A protein surface that mixes greasy and charged side chains sets a binder two jobs: cover the nonpolar parts, and give any polar group it takes away from water a new partner. This site on the Sigma-W factor from Clostridia posed that problem, with leucines, isoleucines and aromatic rings lying among lysines, arginines and acids.

The target sequence: MFFIMPSAENKIPDIEILIEEYSKSLIRICYMILKDEQLAEEAAFDTLYKAYKNYKNFRRDCSEKTWITSIAINTCKTYMRKSAYKEIASGNYISLAYASEEEMAEPFRSDDSIALLNAIYALPIKYKQVILLRYYQEMTVSEIAKALKEKENTISVRIKRAKEMLKELLKEEF

The starting design, a 66-residue minibinder with two helices: MEELIRKLKKRLVYYEAKLKALQAAHKAYKKAGEKAKAAKAERQAYRTMMMVMTVRFIISLGEDLQ

Modelled complex:
Amino acid sequence: MFFIMPSAENKIPDIEILIEEYSKSLIRICYMILKDEQLAEEAAFDTLYKAYKNYKNFRRDCSEKTWITSIAINTCKTYMRKSAYKEIASGNYISLAYASEEEMAEPFRSDDSIALLNAIYALPIKYKQVILLRYYQEMTVSEIAKALKEKENTISVRIKRAKEMLKELLKEEF
Amino acid sequence: MEELIRKLKKRLVYYEAKLKALQAAHKAYKKAGEKAKAAKAERQAYRTMMMVMTVRFIISLGEDLQ
């Protein structure tokens, strides 16, 4: 299958093009994993730089989005192992600084909204990953399997278990 | 959960309209050479987009948990 963009199929794109295309979504998913705005921006731009440097190795057996998302997940895992991250991660709450403080704070300040976000936050990373990829990045099971280098059945089961864990964590809140 | 999702869906409509308006304002200020107003509209659009993405995520997940 051919991409419609005439200049991109056989050339390494300028890093500015990758930044324009992906930076916002990568910052957001890295933030949901790392729980820190500055680290999320660093991880997202590290991801884009790694994608740029390794673009010749992208085999196009999956979408570009899937490939770059795989790099982002691995980059975030590396950040989580650093001792500076352990100090930051002592807080388990997703900052609402990304929300409009003036106009949408009410739904996110409700006990129910906070409970759902905290439940997602409490998931072990392998379950949090698949929830984020499935529902935030809107990736199919097949795309997630490729991004994480796992079998589709493994991803399907992990998503099911993640949802069961969320239901259990939220049982008393809803 | 149904009540939360219903409230968030109403707020999503508002946020999506606000985002569209901010994107239009940014384009208009940029065309008019109003650099400070264009920069402000751009920052507001970015923050509104992040909220839209988060609200959509919570709605989608919450519906599937039902």

Every structure and outcome here was computed, and none was measured in an assay. Each candidate was made from the best design so far, the reference, and compared with it. Mutated positions belong to the binder, while residues written like F108 belong to the target unless marked otherwise.

The first candidate changed L to N at position 8, where the leucine on the first helix only grazed P107. With this mutation, predicted affinity rose, and the candidate became the reference. The asparagine hydrogen-bonded to S113, and the binder's R11 gained a hydrogen bond to the same serine and a salt bridge to D111. A small amide probably suited this polar patch better than leucine did.

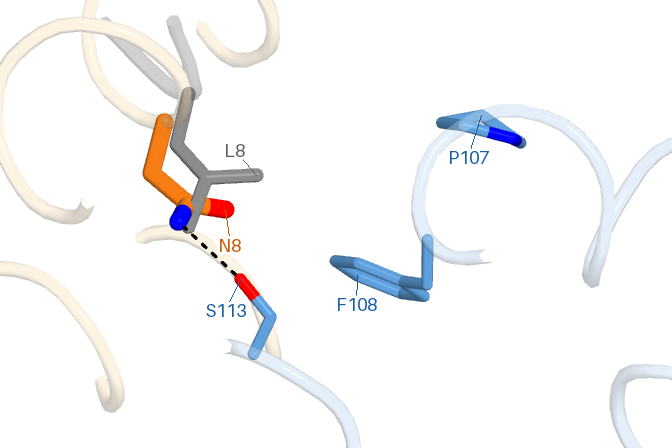
L to N at position 8, with the old side chain in gray, the new one in orange, and the target's P107, F108 and S113 in blue. Throughout, dashed lines are the polar contacts of just the one model drawn; the description keeps to bonds found in a majority of the models.

Next came Y to N at position 46, on the second helix, where the tyrosine lay against R28. The computed outcome was a more stable complex, so the mutation was kept. The asparagine rested against K24 instead. That exchange of neighbors did not by itself explain the gain.

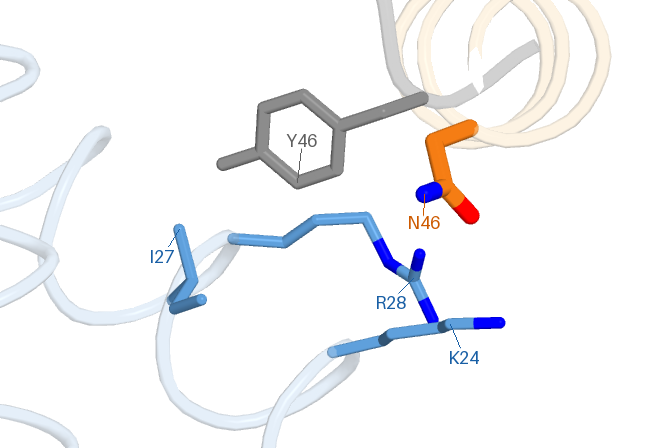
Y to N at position 46, beside the target's K24, I27 and R28.

One candidate combined R to K at position 11, A to E at position 25 and M to Q at position 49. The arginine had touched F108, paired with D111 and hydrogen-bonded to S113 and the P107 backbone. The alanine had no lasting partner, and the methionine met R28. Honestly, the mutant looked like a step backward in the predictions, and it was dropped. The binder shifted, with the lysine still on F108 but bonding to D112 and the R109 backbone, and the binder's N8 lost S113. The glutamate stayed unengaged and the glutamine kept R28, making the rearranged polar network a plausible but unproven cause.

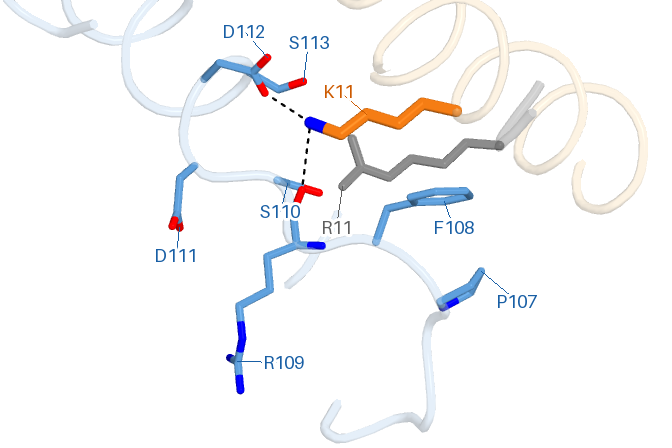
R to K at position 11, along the target's stretch from P107 to S113.

S to I at position 60 replaced a serine that only brushed Y135. Predicted affinity stayed about where it was, and so did the reference. The isoleucine lay against Y135 and E138, and the binder's R56 formed a salt bridge with E138, but the added contacts brought no clear benefit.

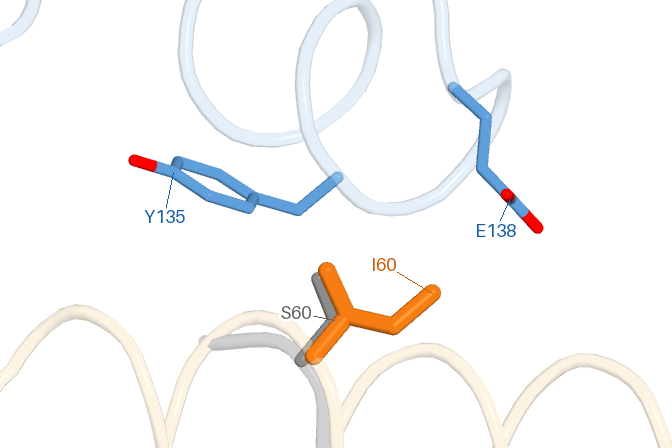
S to I at position 60, near the target's Y135 and E138.

N to K at position 46 replaced the asparagine resting on K24. The modelled complex was strongly destabilized, and the asparagine stayed. The lysine found a salt bridge with E41, but the binder's E42 lost its own with K24. Placing a positive charge near K24 and R28 may have cost more than the new pair returned.

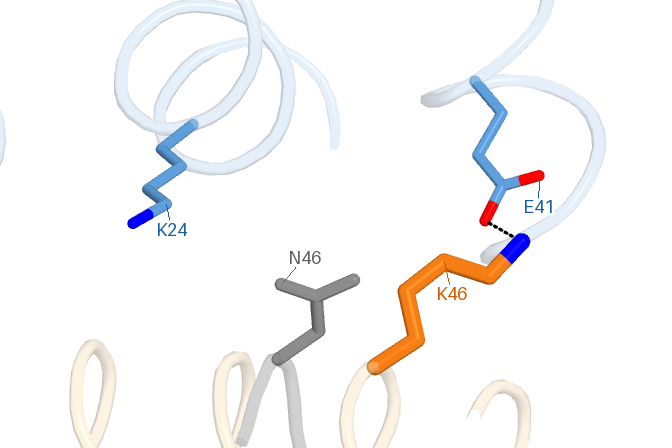
N to K at position 46, with the target's K24 and E41.

L to W at position 61 enlarged a side chain nestled among L116, I120, I131, Y135 and L166. In the predictions this looked like a large step backward, and it was set aside. The tryptophan lay against L166, K167, L170 and F174, and the binder moved, losing hydrogen bonds at positions 8 and 11. The ring was probably too big for the leucine's pocket.

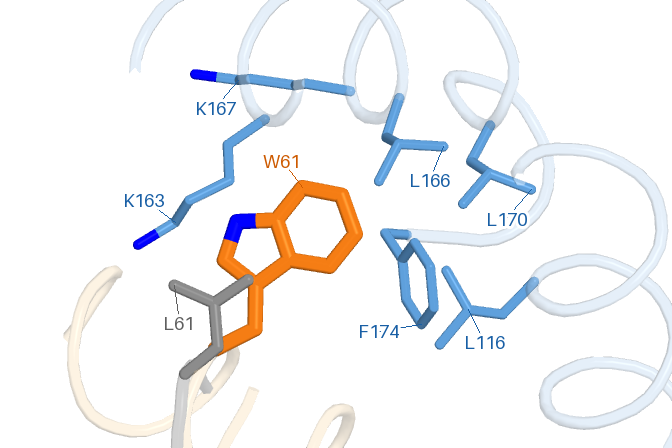
L to W at position 61, with the old binder laid onto the new pose, near the target's L166, K167, L170 and F174.

F to D at position 57 replaced a ring surrounded by M32, L117, I120, I131, L132, Y135 and Y136. With aspartate there, predicted affinity fell sharply, and the reference stood. The binder could not be placed reliably, so there were no new contacts to read. Burying a charge among these largely nonpolar groups was likely too costly.

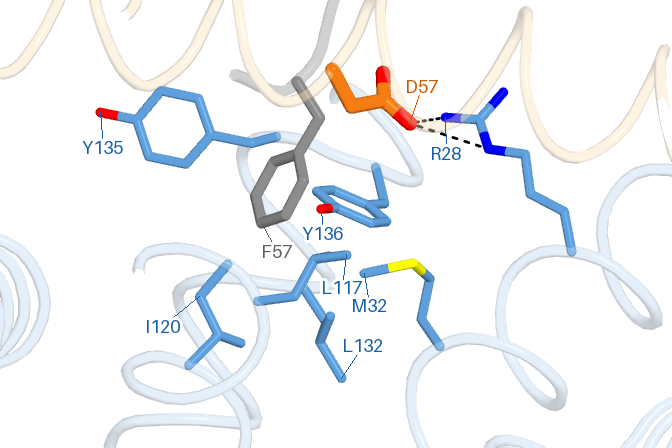
The site of F to D at position 57, with target residues including I120, L132, Y135 and Y136.

R to K at position 47 exchanged an arginine that scarcely reached S100. The mutation left the computed stability essentially unchanged and was not carried forward. The lysine settled against S100, and either long, positive side chain seemed to serve.

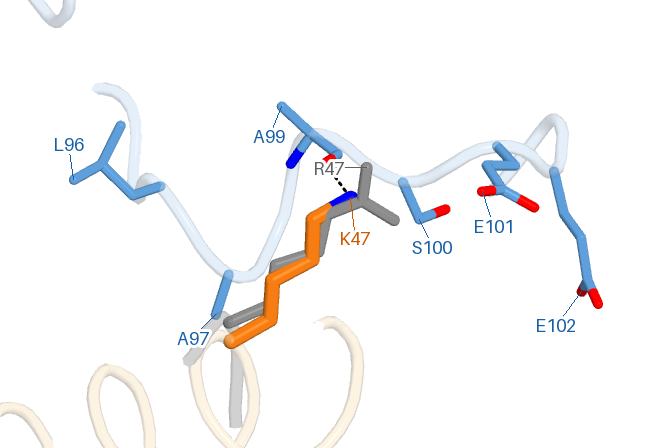
R to K at position 47, near the target's A99, S100 and E101.

Another candidate joined R to L at position 11, M to V at position 53 and T to M at position 54. The arginine had bonded to P107, D111 and S113, the methionine had touched R28 and Y136, and the threonine had met F108 and L117. The predictions made this mutant look like a setback, and it was discarded. The leucine kept only F108, the valine kept both neighbors, and the new methionine left F108 to touch M32, Y93 and Y98 as well as L117. Lost polar bonds or extra bulk at position 54 could have been responsible.

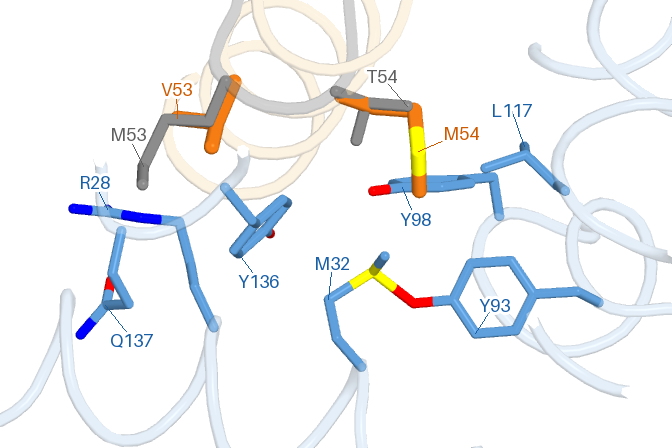
T to M at position 54 and M to V at position 53, with target residues including R28, M32, Y93, Y98, L117 and Y136.

I to V at position 58 trimmed a side chain touching F108, L116 and L117. With one carbon fewer, predicted affinity fell, so the isoleucine remained. Valine held both leucines but no longer reached F108, suggesting that the extra carbon had filled useful space.

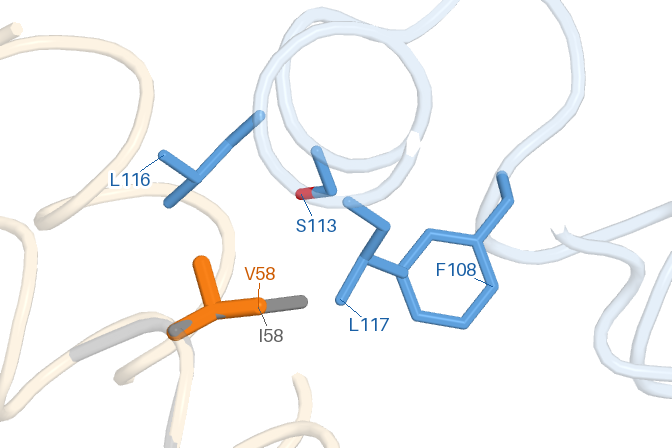
I to V at position 58, among the target's F108, S113, L116 and L117.

E to K at position 42 reversed the charge of a glutamate paired with K24. The outcome was a less stable modelled complex, and the glutamate was retained. The lysine found no steady partner, and the binder's N46 also came away from K24. An attraction had probably become a repulsion.

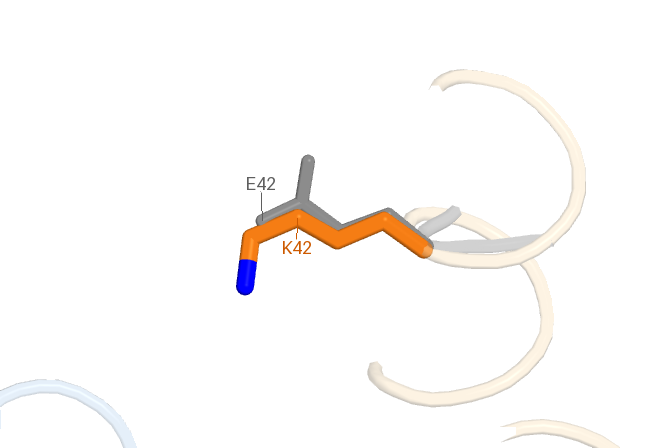
E to K at position 42, with the old binder laid onto the new pose and no target residue near enough to draw.

Then came M to I at position 51, V to I at position 55 and F to M at position 57. The methionine had touched F108, the valine had no regular contact, and the phenylalanine had occupied the nonpolar patch around I120 and Y136. Honestly, this mutant looked like a large improvement in predicted binding, and it became the reference.

The isoleucine at position 51 lay on M104 and P107, the one at position 55 took up F108, and the new methionine kept I120, L132, Y135 and Y136. The binder's N46 also gained hydrogen bonds to R28 and the K24 backbone. The second helix may have seated more comfortably, though no single mutation could be given the credit.

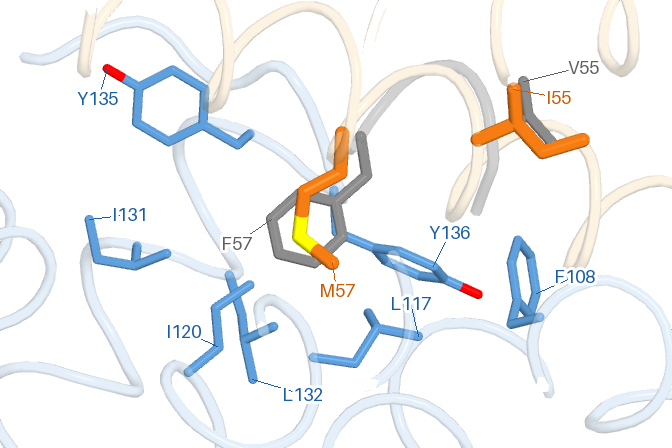
F to M at position 57 and V to I at position 55, with target residues including F108, I120, L132, Y135 and Y136.

The following candidate carried R to M at position 11, E to W at position 42 and M to E at position 50. The arginine had engaged P107, D111 and S113, the glutamate had paired with K24, and the methionine had touched R28, Y31 and M104. With these mutations, predicted affinity fell, and none was kept. Position 11 retained only P107, the tryptophan skimmed S23, and the new glutamate touched only R28. The lost salt bridges and packing probably outweighed a new pairing of the binder's K18 with E103.

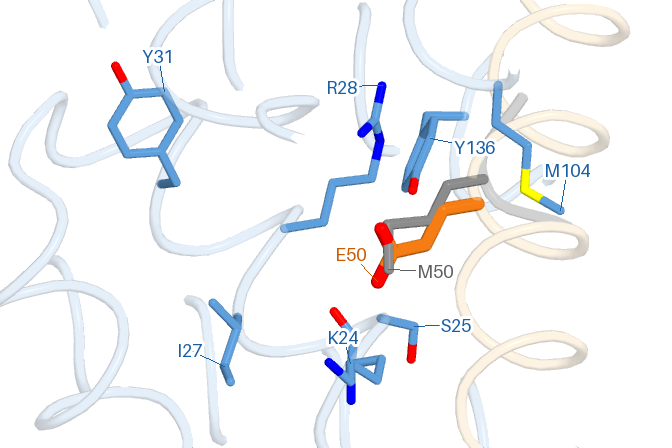
M to E at position 50, near the target's R28, Y31 and M104.

Y to V at position 15, M to W at position 50 and I to V at position 58 were tried together. The tyrosine had leaned on P107, the methionine on R28, Y31 and M104, and the isoleucine on F108, L116 and L117. The computed complex was greatly destabilized, and the reference held. Position 15 lost contact, the tryptophan traded M104 for Y98, and position 58 kept only L116. Valine at position 58 had already hurt on its own and likely contributed, but the others' share was unclear.

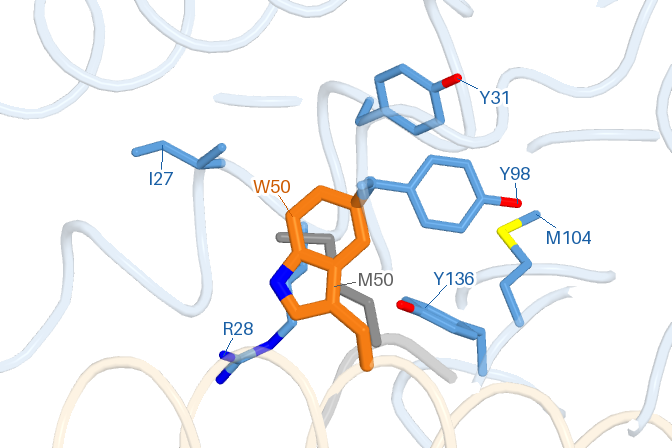
M to W at position 50, near the target's R28, Y31, Y98 and M104.

T to Y at position 54 put a ring where threonine had met F108 and L117. The mutant looked like a major loss in predicted binding and was rejected. The tyrosine kept both neighbors, added M32 and Y136, and hydrogen-bonded to K35, but the binder's N46 lost its hydrogen bonds to K24 and R28. Bulk here may have disturbed the fit elsewhere along the helix, consistent with the earlier candidate carrying methionine at this position.

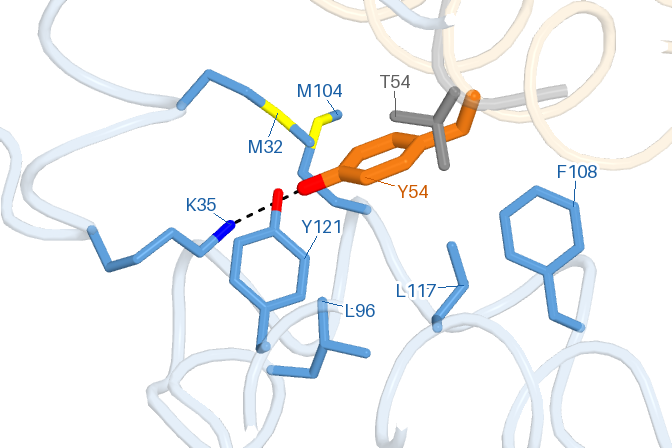
T to Y at position 54, near the target's M32, K35, F108 and L117.

R to P at position 11 replaced the arginine bonded to P107, D111 and S113. With proline, predicted affinity fell, and the arginine stayed. The proline made no lasting contact with the target. Losing the polar bonds was a likely cause, although proline can also strain a helix.

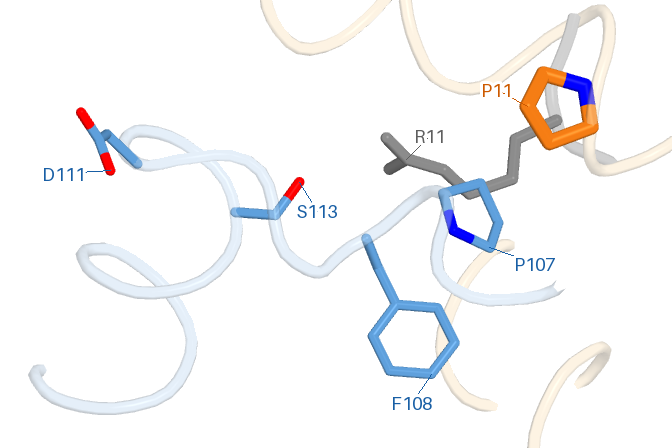
R to P at position 11, with the target's P107, F108, D111 and S113.

The best design overall carried L to N at position 8, Y to N at position 46, M to I at position 51, V to I at position 55 and F to M at position 57. It was predicted to bind far better than the start, with a confidently modelled interface.

Its sequence: MEELIRKNKKRLVYYEAKLKALQAAHKAYKKAGEKAKAAKAERQANRTMMIVMTIRMIISLGEDLQ

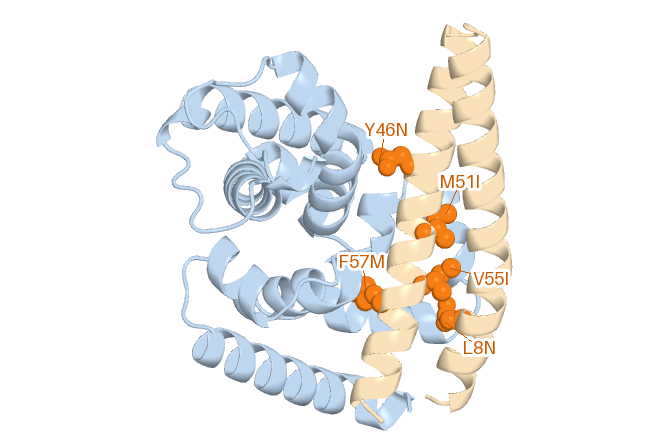
The whole final complex, with the target in pale blue, the binder in pale orange and side chains that differ from the start as orange spheres.

For this target, the predictions favored a second helix lined with medium-sized nonpolar side chains. Isoleucines at positions 51, 55 and 58 covered M104, P107, F108, L116 and L117, while methionine at position 57 and leucine at position 61 filled the patch around I120 and Y135. Position 54 did best as a small threonine. Methionine was also preferred at position 50, though its replacements were tested only in combinations.

Around that core, the predictions favored matched polar partners: asparagine at position 8 and arginine at position 11 for the patch at D111 and S113, and glutamate at position 42 and asparagine at position 46 for the one at K24 and R28. They disfavored an acid at position 57, lysine at positions 42 and 46, large rings at positions 54 and 61, and a shorter side chain at position 58. Extra contacts alone were a poor guide, since a side chain also had to leave the rest of the interface in place.